# Substitutions in a minibinder against PemK

The target was the growth inhibitor PemK, from Burkholderiaceae.

Target sequence: MDDGIPEAGEVWWVQLAPTMGAEQSGKRPFLVISPKAVNGVIHRVIGVTISRTNHEWQTEIPLSTLPEPCVAQADQIRSVDIEARNAEFRGHKVTEAELESVREAVRPLIGL

Starting minibinder sequence: MSEETRRKIRIMEELAREFKKALAEAKSDEERDAVKDKYLVKMNGLTMRAESPEAGAELVEAFAEILKEIA

In silico complex, binder last:
Amino acid sequence: MDDGIPEAGEVWWVQLAPTMGAEQSGKRPFLVISPKAVNGVIHRVIGVTISRTNHEWQTEIPLSTLPEPCVAQADQIRSVDIEARNAEFRGHKVTEAELESVREAVRPLIGL
Amino acid sequence: MSEETRRKIRIMEELAREFKKALAEAKSDEERDAVKDKYLVKMNGLTMRAESPEAGAELVEAFAEILKEIA
Repeated sequence: MDDGIPEAGEVWWVQLAPTMGAEQSGKRPFLVISPKAVNGVIHRVIGVTISRTNHEWQTEIPLSTLPEPCVAQADQIRSVDIEARNAEFRGHKVTEAELESVREAVRPLIGL
Repeated sequence: MSEETRRKIRIMEELAREFKKALAEAKSDEERDAVKDKYLVKMNGLTMRAESPEAGAELVEAFAEILKEIA
């Protein structure tokens, strides 16, 4: 049974609000990297944004499992409140290798 | 449990103490959200690149347990 708790590797569409001062642009795809066990406790996920624009930066990780070419943006790591951001799962997951590549790219950016 | 895993858990506990203090000092929902963003991202990072699947599970369990005490 799907209990609605996001799992690492899942792509969820989230409403990125103007907390960054930008006008609201609708829902964006967001790759969950935090474990389900944690997500269920805090009702938040930690993850990175996905973009169709590939700047070929070292922090951009190509993803092959979504319908269109796109990259995970490791430097755009953040936490997201599932309810407040109207998070929506549409059935897409990245591969384990892609998830690990994103996690590897994020780790040095957070200083750990 | 390995020495490295114990070390990461000690760092996680230190971050949790800082997190609790910063949450108590926050004066708005926006400040609380920013505090959550900063500390949760760092604590999640400690669960990455574990020595083994077993070490990874231990780190995730520690993270979840710490968060239950904060939330």

All structures and binding effects described here were predicted by computation, and none was measured.

## 1. L67G

The L67G mutant was a poorer predicted binder than the starting design. L67, in the binder's third helix, had rested against target I42, and the mutant could not be placed reliably on PemK. Glycine offers no side chain and favors helices poorly, costs that apparently went uncompensated in this background.

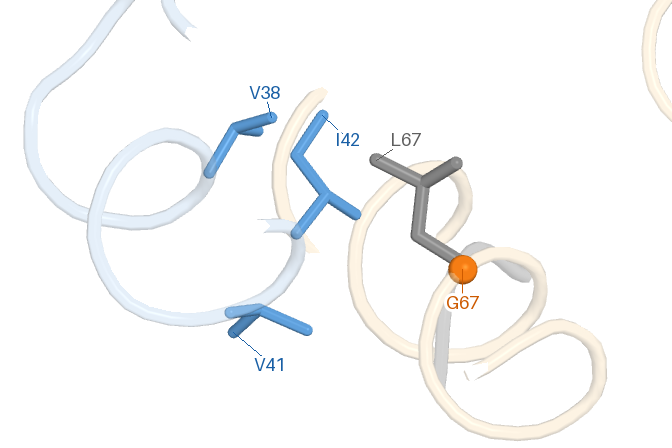
L67G beside target V38, V41 and I42, with the old side chain in gray, the new one in orange and target residues in blue. Dashes in these pictures mark polar contacts in a single prediction; only those that persist from model to model count as bonds in the text.

## 2. V41I, K42Y and N44S

Together, V41I, K42Y and N44S were inferior by the score. In the binder's second helix, V41 had contacted target I77, R78 and I110, K42 had grazed target I110 and L112, and N44 had lain against target S34 and I46. The modelled binding mode became uncertain, and no single substitution could be blamed.

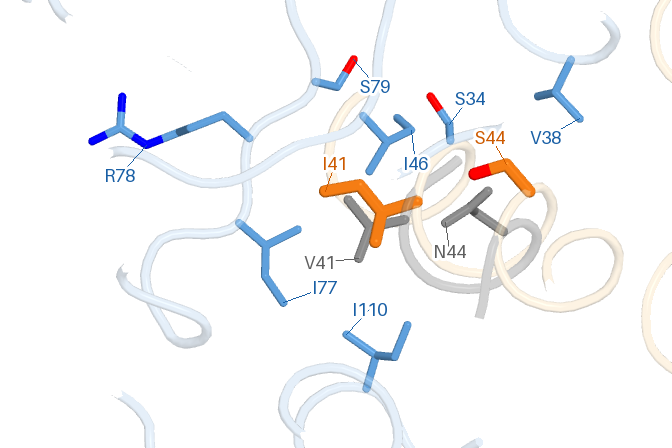
V41I and N44S with target S34, V38, I46, I77, R78, S79 and I110.

## 3. N44W, G45L and F63V

Combining N44W, G45L and F63V was predicted to be severely damaging. Two much larger side chains arrived where the second helix approached target S34, I46, I110 and L112, while the third helix lost the ring that had met target V38. Crowding and lost packing were both plausible, but no dependable complex emerged to distinguish them.

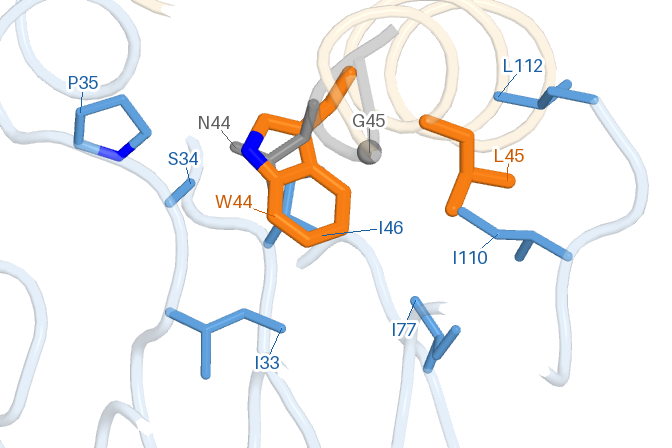
N44W and G45L with target I33, S34, P35, I46, I77, I110 and L112.

## 4. L40F

L40F gave a poorer predicted binder. The leucine, in the binder's second helix, had fitted against target I42 and I46. Phenylalanine is also hydrophobic, so its broader, rigid ring may have been the problem, although the mutant's placement was too doubtful to confirm this.

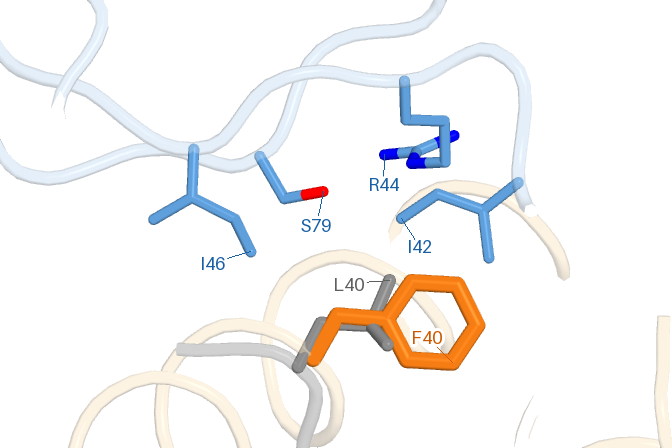
L40F with target I42, R44, I46 and S79.

## 5. R49G

R49G was predicted to be advantageous, and the mutant became the parent sequence. In the binder's loop between the second and third helices, R49 had formed a salt bridge with target E104 but also sat close to the like charge of target R107. Glycine hardly reached either, while neighboring binder M48 gained contacts with target I33 and V106. Relief of repulsion, or a more pliable loop, may have outweighed the lost salt bridge.

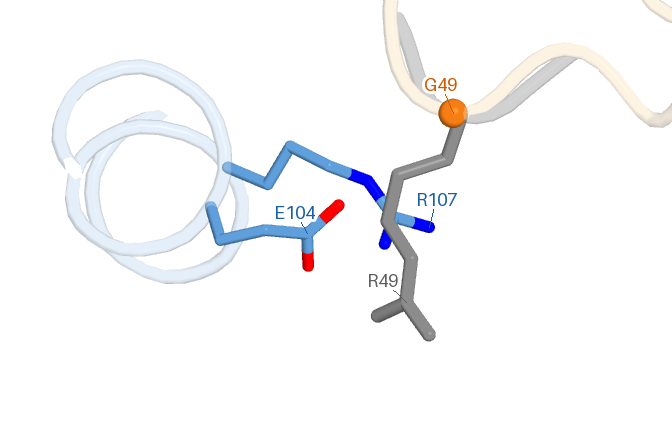
R49G with target E104 and R107.

## 6. I66F

The I66F mutant was far inferior by the score. Neither isoleucine nor phenylalanine at this third-helix position touched PemK consistently, so interface contacts did not explain the result. The ring may have disturbed the binder's own packing.

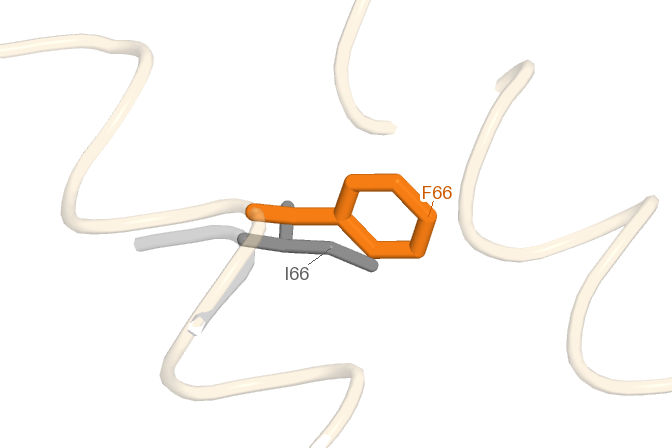
I66F, with no target residue near enough to be drawn.

## 7. N44L

N44L produced a better predicted binder and was carried forward. Leucine kept the asparagine's contacts with target S34 and I46 and added target I33, although binder M48 gave up target I33 and R103. A nonpolar side chain probably suited a site flanked by two isoleucines better than an amide, which is costly to bury without hydrogen-bond partners.

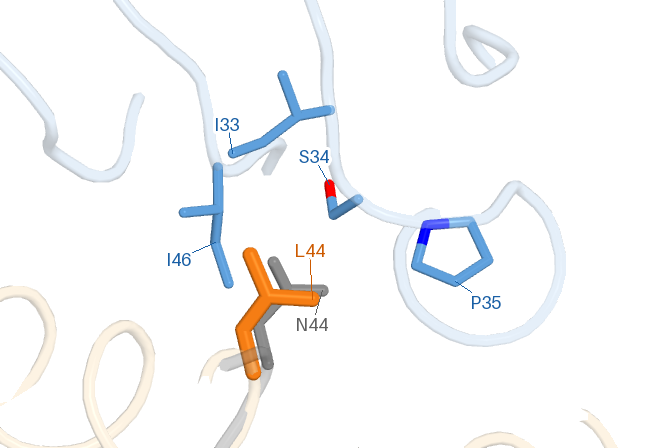
N44L with target I33, S34, P35 and I46.

## 8. V41Q

The V41Q substitution was predicted to be highly damaging. The binder's valine had spanned target I77, R78 and I110. Glutamine retained only I77, to whose backbone it made a hydrogen bond, and binder M48 regained target R103. Those additions seemed a poor exchange for compact hydrophobic packing.

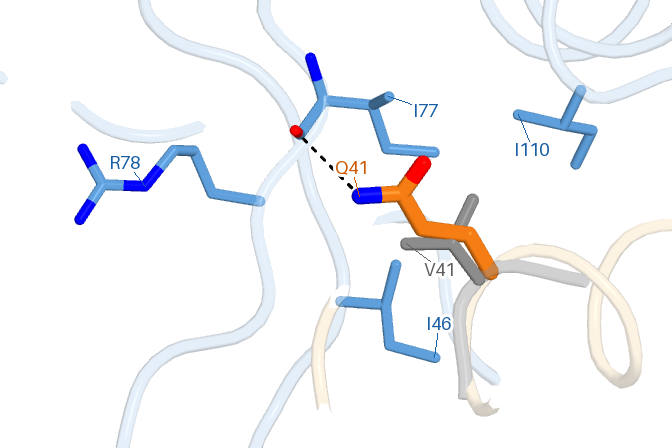
V41Q with target I46, I77, R78 and I110.

## 9. T47L

With T47L, the design became a much poorer predicted binder. T47, at the end of the binder's second helix, had made no lasting contact with PemK, and the mutant had no trustworthy docked position. The contacts offered no explanation, though a larger side chain might have displaced the adjoining loop.

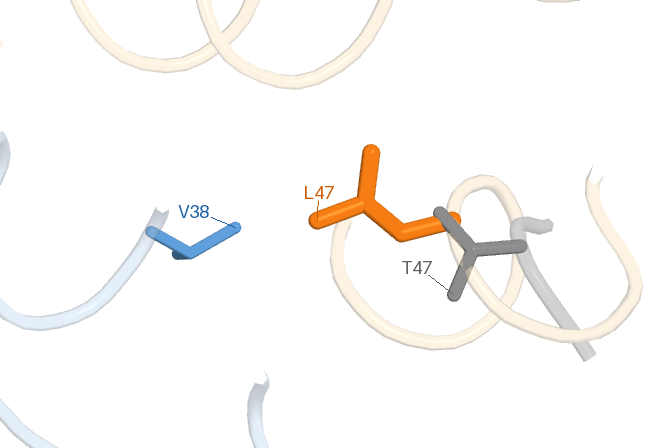
T47L with target V38.

## 10. D33E, D37Y and L44W

The mutant carrying D33E, D37Y and L44W was markedly inferior by the score. Binder D33 and D37 had both formed salt bridges with target R44, and D37 had also hydrogen-bonded to target S79, including its backbone. Tyrosine removed one of those charges, while tryptophan added bulk where leucine had fitted target I33, S34 and I46. The complex was poorly defined, and the three effects could not be separated.

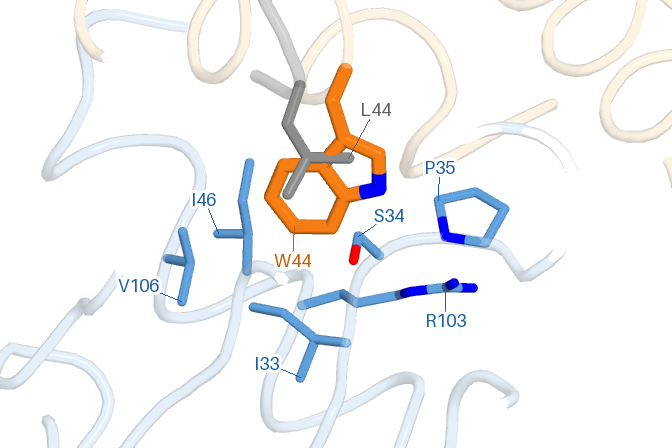
L44W with target I33, S34, P35, I46, R103 and V106.

## 11. M48L

M48L was superior by the score and joined the parent sequence. In the binder's loop, methionine had contacted target V106 and R107, whereas leucine lay against target R103 and R107. Binder F63 also picked up target I46. Leucine's shape may have suited the aliphatic stems of the two arginines, and the added contact elsewhere suggested a small resettling of the binder.

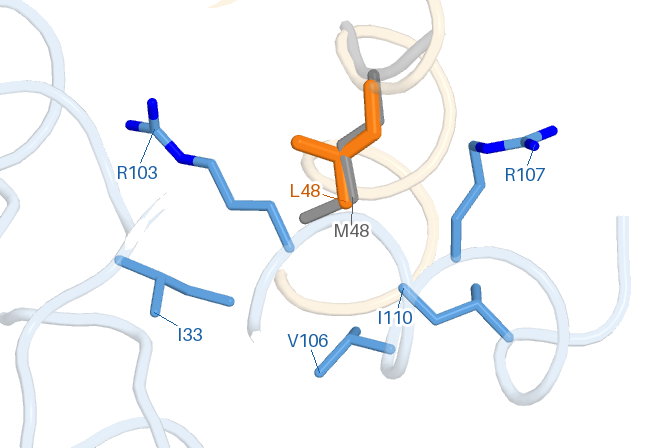
M48L with target I33, R103, V106, R107 and I110.

## 12. K8R, A64V and L67G

K8R, A64V and L67G together made a better predicted binder, and all three were kept. In the binder's third helix, A64 had only brushed target A37, V38 and V41, while valine settled against all three. G67 largely surrendered the contact with target I42, and R8, in the first helix, came near the like charge of target R107. Elsewhere, binder D33 lost a salt bridge with target R85, and binder L40 lost target I46.

L67G alone had been unfavorable in the starting design, so its effect was either offset here or dependent on context. The new packing at binder position 64 was a plausible source of the gain, but no mutant isolated it.

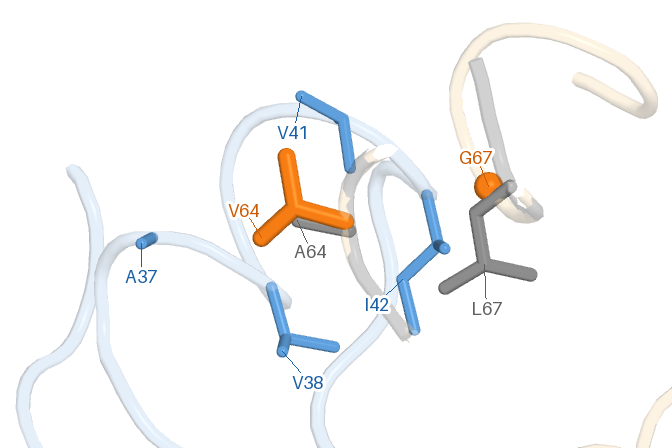
A64V and L67G with target A37, V38, V41 and I42.

## 13. K36M

K36M was predicted to be strongly damaging. The lysine, in the binder's second helix, had lain against target R44 despite their shared positive charge. Methionine removed that apparent repulsion, yet left the binding mode unresolved. The contacts did not account for this, though lysine might have helped organize the nearby binder carboxylates D33 and D37.

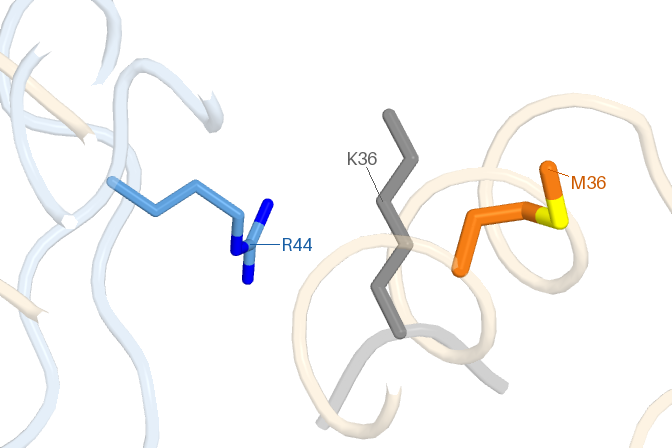
K36M near target R44, with the mutant laid onto the earlier design's pose.

## 14. L44Q

The L44Q mutant was a far poorer predicted binder. Glutamine kept target I46, reached target V38 and hydrogen-bonded to the backbone of target R44, but abandoned target I33 and S34. Like the original asparagine, it fared worse than leucine, which reinforced the inference that this site preferred a nonpolar side chain.

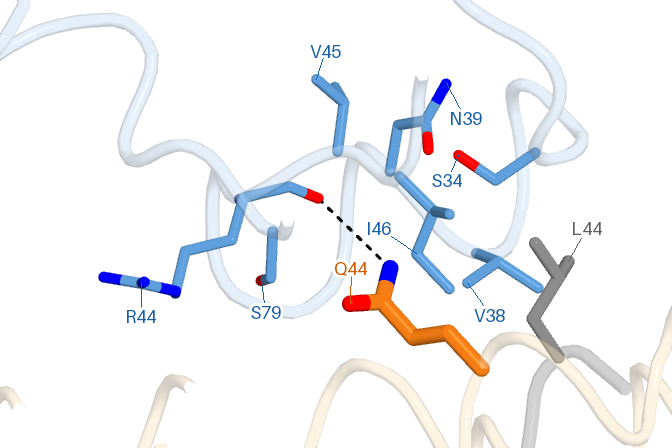
L44Q with target S34, V38, N39, R44, V45, I46 and S79.

## 15. L48I

L48I was inferior by the score. Both isomers contacted target R103 and R107, but the hydrogen bond from the binder's backbone to R107, present in the parent sequence, disappeared with isoleucine. Branching next to the backbone may have pushed the loop out of its preferred shape.

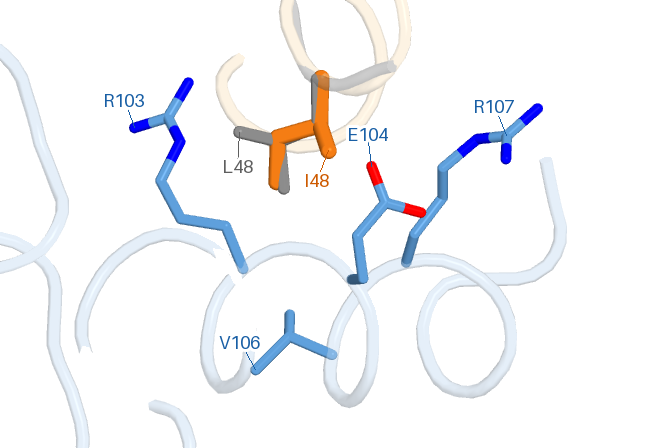
L48I with target R103, E104, V106 and R107.

## 16. K36I, L40Q and F63V

Making K36I, L40Q and F63V at once was predicted to be very damaging. The substitutions removed the lysine beside target R44, put an amide at the contact with target I42, and shrank the side chain that had bridged target V38 and I46. Any of these could have contributed, and no convincing arrangement of the complex was found.

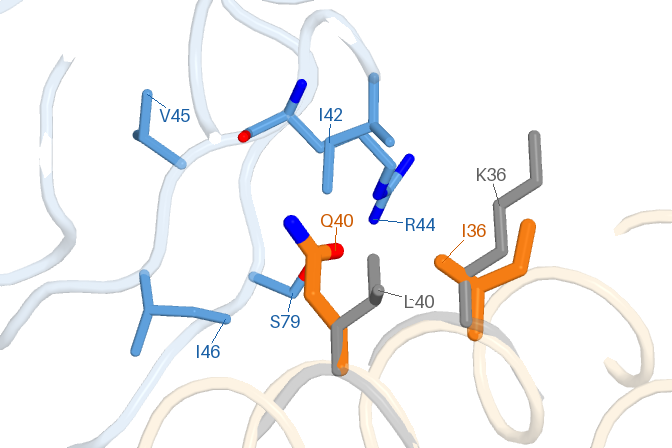
L40Q and K36I with target I42, R44, V45, I46 and S79.

## 17. L40Y, L48P and E69K

L40Y, L48P and E69K together yielded a much poorer predicted binder, and the parent sequence stood. Tyrosine brought a ring to the contact with target I42, as phenylalanine had earlier, and proline constrained the loop that had met target R103 and R107. Binder E69, in the third helix, had no persistent target partner. With the mutant's orientation uncertain, the individual costs remained unknown.

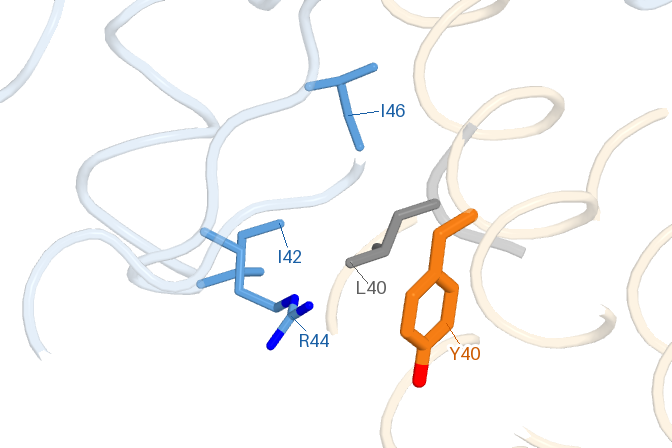
L40Y with target I42, R44 and I46.

## What PemK asks of a binder

The best design carried K8R, N44L, M48L, R49G, A64V and L67G. It was far superior to the start by the score, and its interface was predicted with confidence.

Final sequence: MSEETRRRIRIMEELAREFKKALAEAKSDEERDAVKDKYLVKMLGLTLGAESPEAGAELVEAFVEIGKEIA

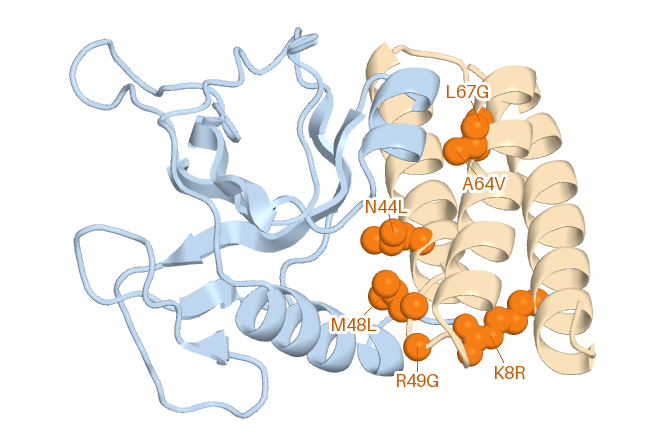
The whole final complex, with the target in pale blue, the binder in pale orange and side chains that differ from the start as orange spheres.

The predictions favored medium-sized aliphatic side chains along the binder's second helix: L40 against target I42, V41 against target I77, R78 and I110, and L44 against target I33, S34 and I46. In the loop they favored leucine at 48, beside target R103 and R107, and glycine over arginine at 49. The third helix supplied F63 against target V38 and I46, and V64 against target A37, V38 and V41, though neither position was tested alone. At the polar edge, the favored design kept D33 paired with target R44, D37 hydrogen-bonded to target S79, and lysine at 36.

The predictions argued against glutamine at binder positions 41 and 44, even with a new hydrogen bond, and against methionine at 36 or isoleucine at 48. Aromatic rings at 40 and 44 appeared only in disfavored mutants, although only L40F was tested singly. Added bulk at 47 and 66 was also disfavored, despite neither original residue having a steady contact with PemK.